# Mutations in a minibinder against a CheX-like domain

The target was the chemotaxis phosphatase CheX-like domain-containing protein from Acidobacterium capsulatum.

Target sequence: MTMTLSQTIQQQFPAELDRAVQDVFGTMLGVECSPGDAPLKAEPESFSVLIGLAGVISGSCMLRADKTSSHYIASLLTGAEGSSEDTVKDALGEVCNMVAGTWKRSVPELSSMCMLSPPTVISGTDYSLHSMPGEIRMHRYYSIGNTGFAVMLHCSEGQ

Starting binder sequence: MFIVIEPKSNKVEVTSEKELIEMQALYLKQHPEEFDEAMEFIKKYAKGSGSSELYKEIIEEAKKK

In silico complex, binder last:
Amino acid sequence: MTMTLSQTIQQQFPAELDRAVQDVFGTMLGVECSPGDAPLKAEPESFSVLIGLAGVISGSCMLRADKTSSHYIASLLTGAEGSSEDTVKDALGEVCNMVAGTWKRSVPELSSMCMLSPPTVISGTDYSLHSMPGEIRMHRYYSIGNTGFAVMLHCSEGQ
Amino acid sequence: MFIVIEPKSNKVEVTSEKELIEMQALYLKQHPEEFDEAMEFIKKYAKGSGSSELYKEIIEEAKKK
Repeated sequence: MTMTLSQTIQQQFPAELDRAVQDVFGTMLGVECSPGDAPLKAEPESFSVLIGLAGVISGSCMLRADKTSSHYIASLLTGAEGSSEDTVKDALGEVCNMVAGTWKRSVPELSSMCMLSPPTVISGTDYSLHSMPGEIRMHRYYSIGNTGFAVMLHCSEGQ
Repeated sequence: MFIVIEPKSNKVEVTSEKELIEMQALYLKQHPEEFDEAMEFIKKYAKGSGSSELYKEIIEEAKKK
């Protein structure tokens, strides 16, 4: 009765993803965030960070936040208000990279056997992201103060 | 995972198209059984939009090798 890597990951989620997100925001950004429901109201302008996973699993880790949330998160990293859009994109990329990396390290089967791509940031108004079905589809929301963001993990076993 | 960007206002920006192309093409190379479905997703969501050229490049890159 040996479970596949995908089944093992599914059984440990969402707790391991929650821990990774909370650790990054607490340790690196100095704020607590809480798992929760989707934001009550989101702006149509948003940023989506995409990091690819390659190795024993294939897929992506995504972070999506509206304009207000994105600027707030960037301010936590930079220590400044009113950051340019380029600075916001860089900050969100770094945060998503820290989340994906922390999550990867928390799953022993992945630590040395799954590589992360550099982050790519998608931004715009009222666009959609469509992913094909996979073995693992995790979609989690987190709140920080009066705002929040989503983290999504979509993957399947590689090879 | 293969992901299709569907812009509604033609105001979608991507910080590194090269990195996105490489990542998405690598996924398709590693999952050739998903290629036909990926083509259907592209037709459904990207065709005639501001992202259609991006997906042409992704498919071209995925066919190398």

All structures and binding outcomes here came from computed predictions of the interface, and none was measured.

## The N-terminus, first strand and helices

The first design carried S9F/E37D. Binder S9 had hydrogen-bonded to the backbone of target T125, and binder E37, in the second helix, had rested against target M132. Predicted binding was essentially unchanged, and the starting binder remained the parent sequence. F9 made no lasting contact and D37 only grazed M132, suggesting that neither original contact was essential.

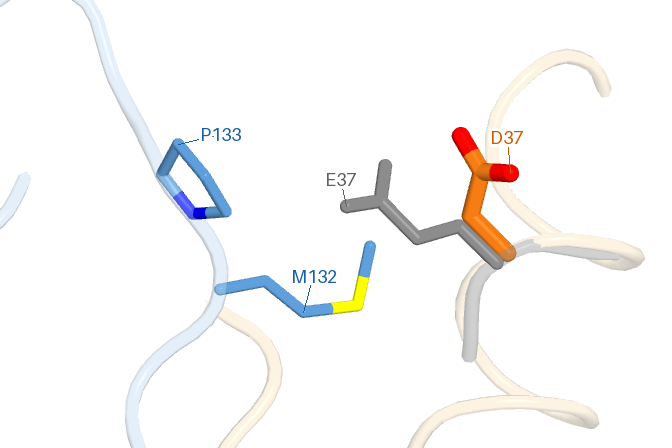
E37D beside target M132 and P133, with the old side chain in gray, the new one in orange and target residues in blue. The close-ups each come from a single predicted structure, whose polar contacts are dashed; the text goes by what most predictions agree on, which may be fewer bonds.

M1H/F2Y altered the N-terminal loop. Binder M1 had lain among target G59, M132, P133, G134, H154 and C155, while binder F2 held M132 through side-chain contact and a backbone hydrogen bond. The modelled interface deteriorated sharply, and the pair was dropped. Y2 kept the contacts of F2, but H1 left G59 and M132 and hydrogen-bonded to target P133, G134 and S156. A polar side chain may suit this partly nonpolar site poorly, although the two mutations were not separated.

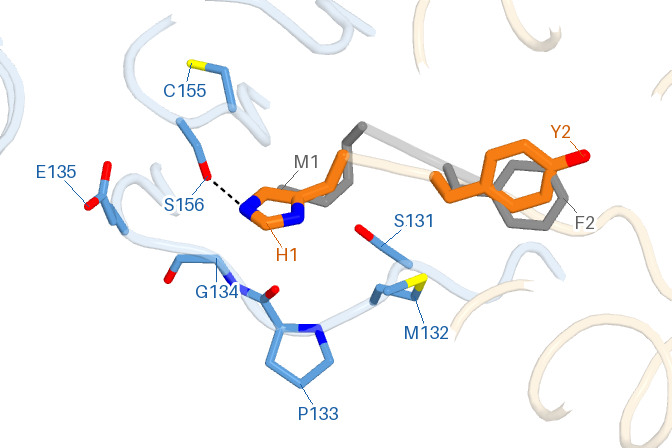
M1H/F2Y with target S131 to E135, C155 and S156.

In P7A/L20F, both replaced residues had been marginal: binder P7 near target Y127, and binder L20, in the first helix, near target L50 and T120. The pair was expected neither to help nor to hurt and was not kept. F20 settled against T120, but the binder lost contacts elsewhere, including the backbone bond from F2 to target M132, so gains and losses may have cancelled.

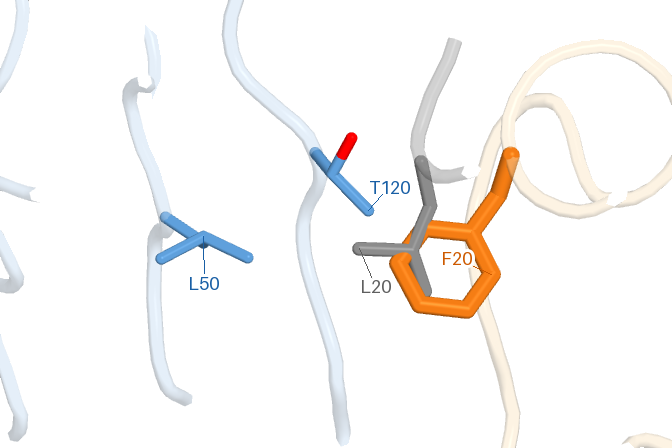
L20F with target L50 and T120.

E6P/M23G changed the first strand and first helix. Binder E6 had paired with the backbone of target S128 and hydrogen-bonded to target H130, and binder M23 had covered target L50 and G52. This design was predicted to bind more weakly and was discarded. All those contacts disappeared. Proline lacks the amide hydrogen used in strand pairing, and glycine offers no side chain and favors helices poorly, so either could have been responsible.

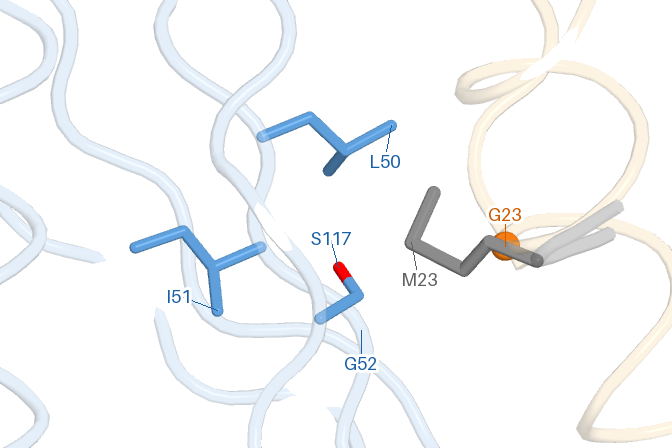
M23G with target L50, I51, G52 and S117.

E6Q/E37V replaced the binder glutamates that met target S128 and H130 (E6) and M132 (E37). The modelled interface held steady, and the parent sequence stayed. Q6 preserved both hydrogen bonds and V37 still lay against M132, which suggested that neither position needed a negative charge.

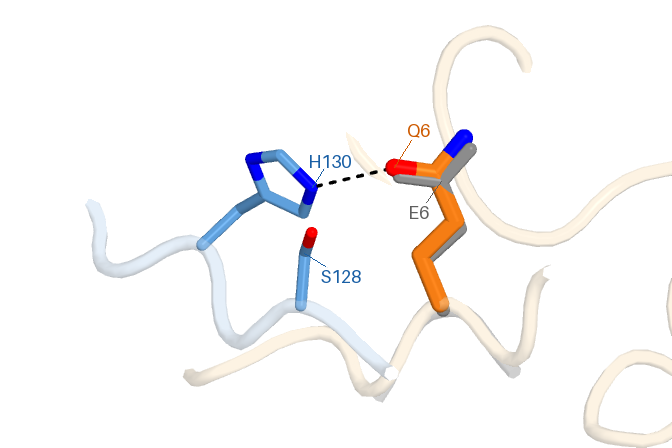
E6Q with target S128 and H130.

## The second strand and the contacts around target H130 and M132

E13A/Y45G shortened two side chains. Binder E13, in the second strand, had formed a salt bridge with target K89 and paired with the backbone of target S123, while binder Y45, in the second helix, leaned on target H130. The mutations were expected to hurt greatly and were rejected. The binder could not be placed reliably, so new contacts could not be read. Loss of the salt bridge, the aromatic contact or helix stability might each have contributed.

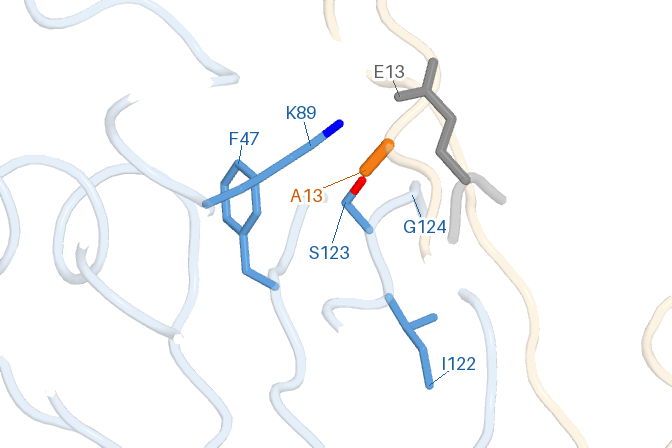
E13A, overlaid on the parent sequence's pose, with target F47, K89 and I122 to G124.

M1A/A38G trimmed binder M1, with its broad contacts around target P133 and C155, and binder A38, which touched target M132. Predicted binding stayed about level, and neither mutation was retained. A1 touched only target H154, forming a backbone hydrogen bond with it, and G38 scarcely reached M132. The long methionine side chain therefore appeared dispensable.

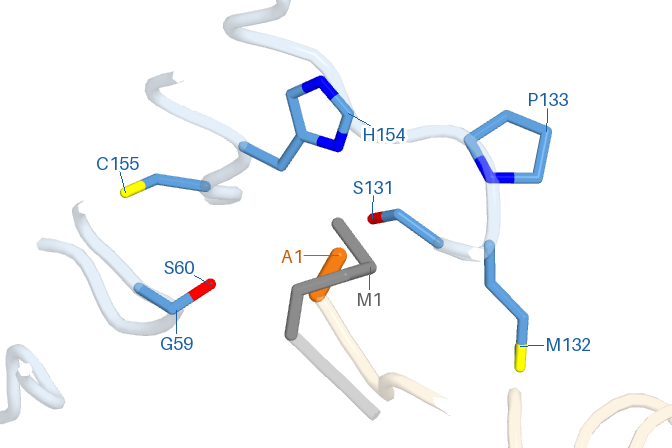
M1A with target G59, M132, P133, H154 and C155.

M1P/V14I changed the same terminal methionine along with binder V14, which had only brushed target T120, V121 and I122. The design was predicted to bind more tightly and became the parent sequence. P1 sat against target M132, P133, H154 and C155, I14 reached I122, and binder K8 gained hydrogen bonds to target D126 and S128. A rigid, nonpolar terminus and a slightly larger strand residue may both have fitted better, but their effects could not be separated.

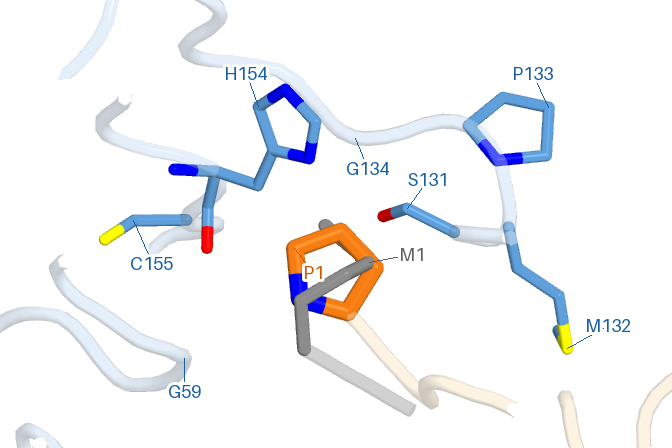
M1P with target G59, S131 to G134, H154 and C155.

P1N/V12A replaced that proline, nested by target P133 and H154, and binder V12, a loop residue against target Y127. The modelled interface deteriorated, so the parent sequence was kept. A12 still touched Y127, while N1 hydrogen-bonded to target M132, P133, H154 and S156. As with histidine here, the new polar bonds may not have repaid the cost of shedding water, though the smaller residue at position 12 could also have mattered.

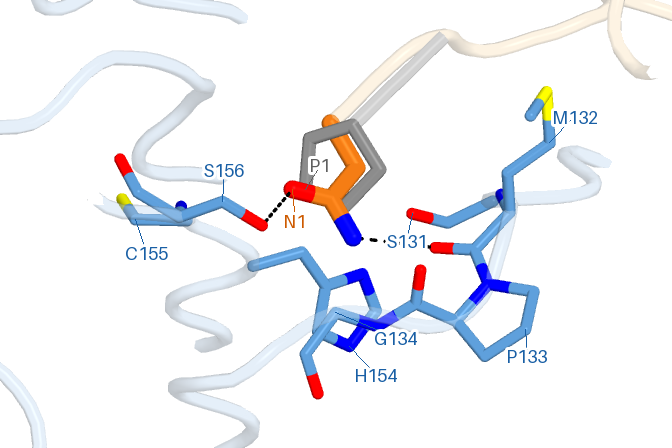
P1N with target S131 to G134 and H154 to S156.

## The surface around target P118 and V121, and the binder's loops

S16F/E19R lay at the entry to the first helix, where binder S16 had skimmed target P119 and T120 and binder E19 had rested on target P118. The design was predicted to bind far more weakly and was set aside. F16 hardly engaged T120, and R19 touched target S117 and P118. Hydrogen bonds were lost from the side chain of binder T15 to target V121 and from binder H31 to target S58. The bulkier residues may have shifted the helix, but neither could be singled out.

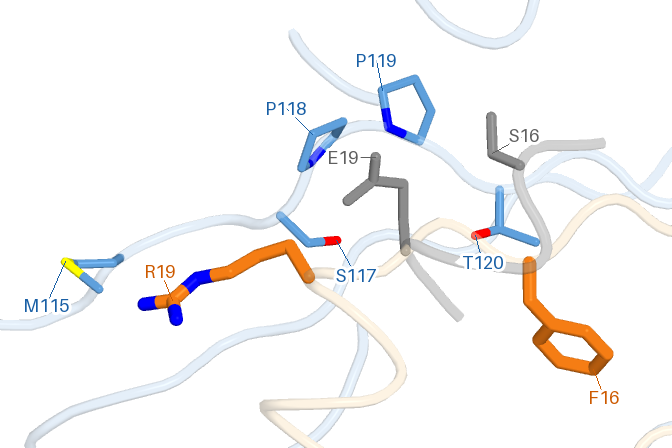
S16F/E19R with target M115 and S117 to T120.

P1M/T15V restored methionine where binder P1 had met target M132, P133, H154 and C155. It also removed the hydroxyl of binder T15, which had bonded to the backbone of target V121 through both main chain and side chain. The modelled interface deteriorated severely, and the pair was not kept. No dependable binding arrangement emerged. Because the starting binder had accommodated M1, suspicion fell on T15V or the combination, but there were no contacts to explain the result.

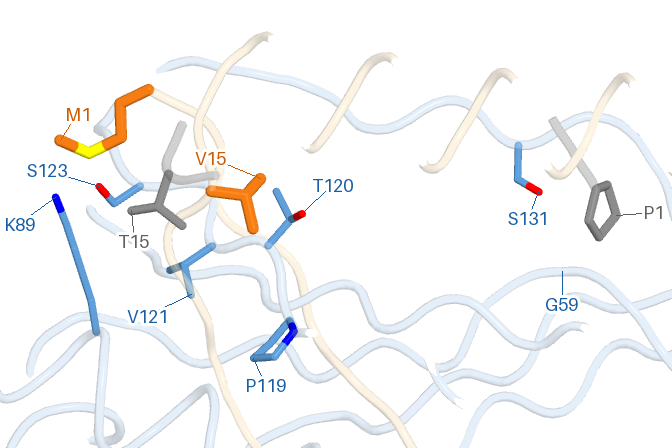
P1M/T15V, overlaid on the parent sequence's pose, with target G59, K89, P119 to V121, S123 and S131.

F2V/E19V placed valines where binder F2 had contacted target M132 and binder E19 had contacted target P118. The pair was expected to help and was carried forward as the new parent sequence. Both valines kept those partners, binder A38 gained contact with M132, and binder Q30 replaced H31 in bonding to target S58. A nonpolar residue plausibly suited the P118 ring better than a charged one, although neither mutation was tested alone.

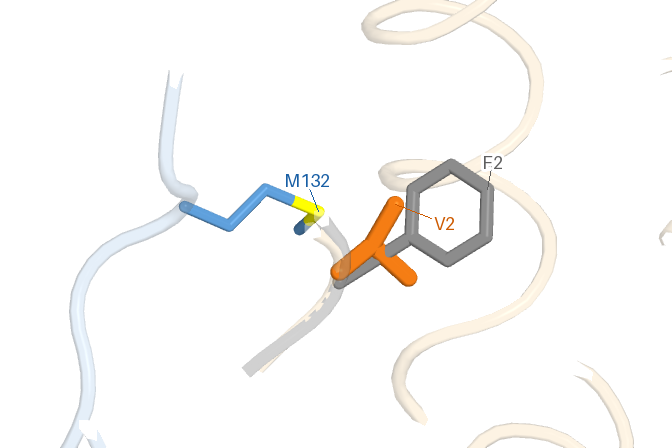
F2V with target M132.

T15I/L20Y changed binder T15, hydrogen-bonded to target V121, and binder L20, which now lay against target T120. Much weaker binding was predicted, and the design was rejected. I15 had no stable contact, and Y20 appeared at a different site, touching target H130 and bonding to the backbone of target S131, which implied that the binder had moved. Since phenylalanine had been tolerated at position 20 in an earlier background, the tyrosine hydroxyl was a possible cause.

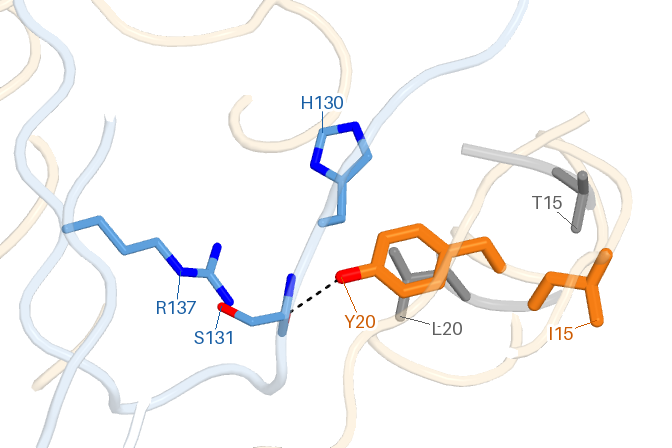
T15I/L20Y, with the parent binder overlaid on this design's pose, near target H130, S131 and R137.

V2L/K8N altered two loop residues: binder V2, against target M132, and binder K8, which hydrogen-bonded to target D126 and S128. The modelled interface neither improved nor deteriorated appreciably, and the parent sequence stood. L2 kept the contacts of V2, and N8 still bonded to D126, though no longer to S128. Position 2 seemed to accept nonpolar side chains of several sizes.

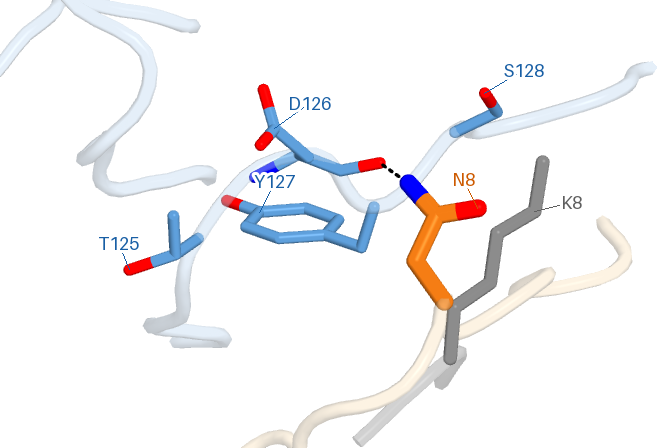
K8N with target T125 to S128.

## The second strand and the two helices

T15I/Y45H changed the binder's partners for target V121 (T15) and target H130 (Y45). Little change in binding was predicted, and the pair was not adopted. I15 kept the backbone pairing and lay against target K89 and V121, while H45 both touched and hydrogen-bonded to H130. Nonpolar contact may have offset the missing threonine hydroxyl. This tolerance pointed to L20Y, alone or in combination, as the likelier problem in T15I/L20Y.

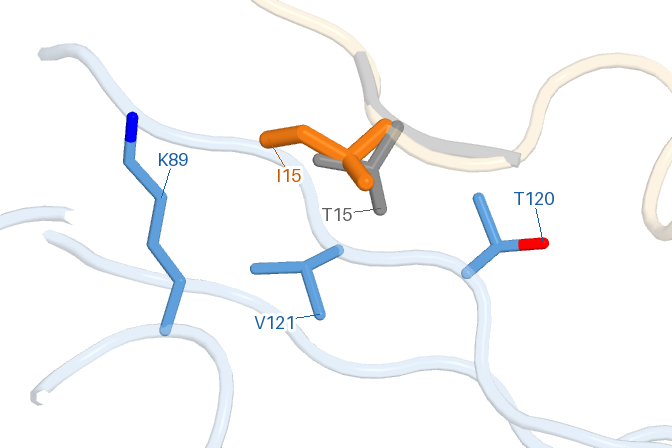
T15I with target K89, T120 and V121.

M23F/Y45H combined the same mutation opposite target H130 with a change at binder M23, then lying over target G52 and S117. The expected effect was neutral, leaving the parent sequence in place. F23 retained both contacts and added target A54, and H45 again bonded to H130. The surface over the target glycine apparently had room for a ring without rewarding it.

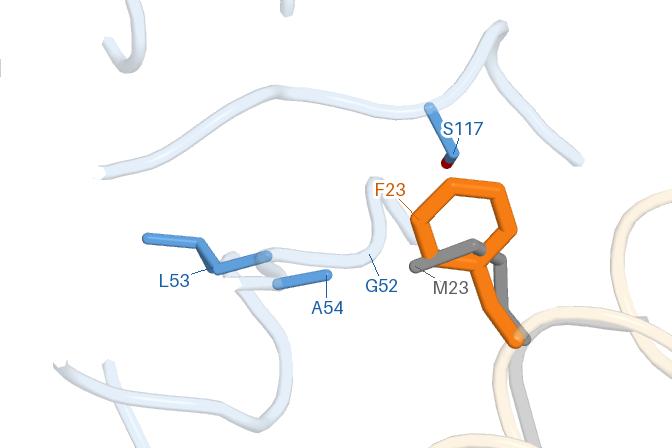
M23F with target G52, L53, A54 and S117.

S16G/Y45H removed the binder serine at the fringe of target P119 and T120 and again replaced the tyrosine against target H130. The modelled interface was comparable to that of the parent sequence, which was retained. H45 behaved as before, and the G16 backbone bonded to T120. That gain may have been balanced by the loss of binder I14's contact with target I122 and binder T15's side-chain bond to target V121.

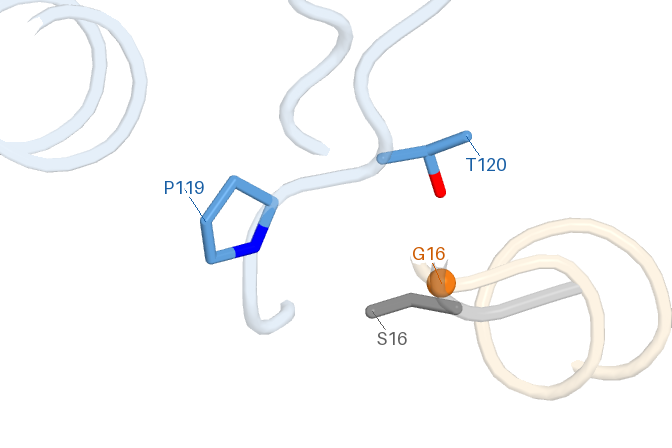
S16G with target P119 and T120.

N10D/T15I changed binder N10, a loop residue with no persistent target partner, and binder T15, opposite target V121. The design was predicted to bind about as tightly as the parent sequence and did not replace it. D10 stayed unengaged, I15 paired with and rested on V121, and the backbone of binder S16 bonded to target T120. Preserved strand pairing probably explained the tolerance.

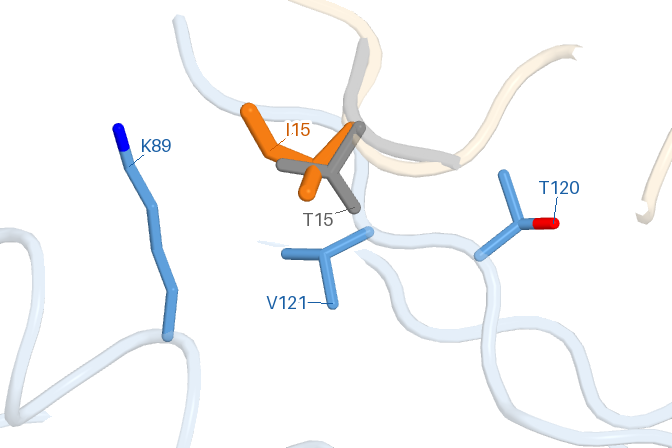
T15I beside target K89, T120 and V121.

## The whole interface

The best design carried M1P/F2V/V14I/E19V. It was predicted to bind far more tightly than the starting binder, and its interface was modelled with confidence.

Final binder sequence: PVIVIEPKSNKVEITSEKVLIEMQALYLKQHPEEFDEAMEFIKKYAKGSGSSELYKEIIEEAKKK

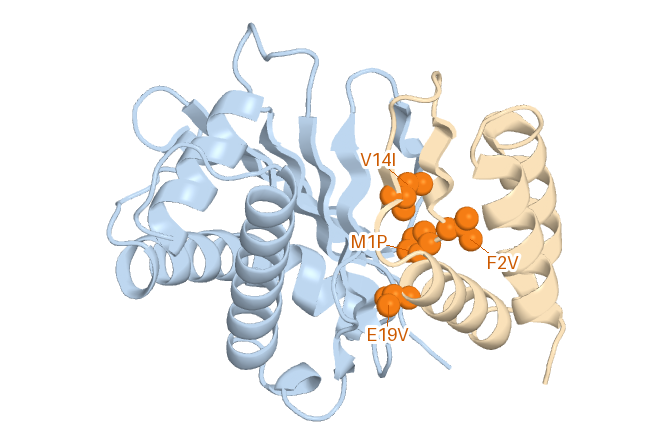
The final complex, with the target in pale blue, the binder in pale orange and side chains that differ from the start as orange spheres.

The predictions favored a binder that paired its backbone with two stretches of the target. Binder V2, V4, E6 and K8 bonded to target M132, H130, S128 and D126, respectively, and binder E13 and T15 to target S123 and V121. Position 6 accepted glutamate or glutamine, and position 15 threonine or isoleucine. Glutamate at position 13 supplied the salt bridge to target K89.

Around this pairing, the predictions favored mostly nonpolar side chains: proline at binder position 1 near target P133 and H154, valine or leucine at 2 against target M132, isoleucine at 14 against target I122, and valine at 19 against target P118. These gains arose in pairs, so individual contributions remained uncertain. Methionine or phenylalanine at binder position 23 covered target G52, and tyrosine or histidine at 45 met target H130. Binder I3, I5 and F41 added nonpolar contacts but were never varied.

The predictions disfavored designs with polar histidine or asparagine at binder position 1, proline at 6 with glycine at 23, or truncation of both E13 and Y45. They also argued against S16F/E19R, P1M/T15V and T15I/L20Y. Extra hydrogen bonds or bulk did not reliably improve the modelled interface, and the favored designs kept the strand pairing intact while placing compact nonpolar residues beside it.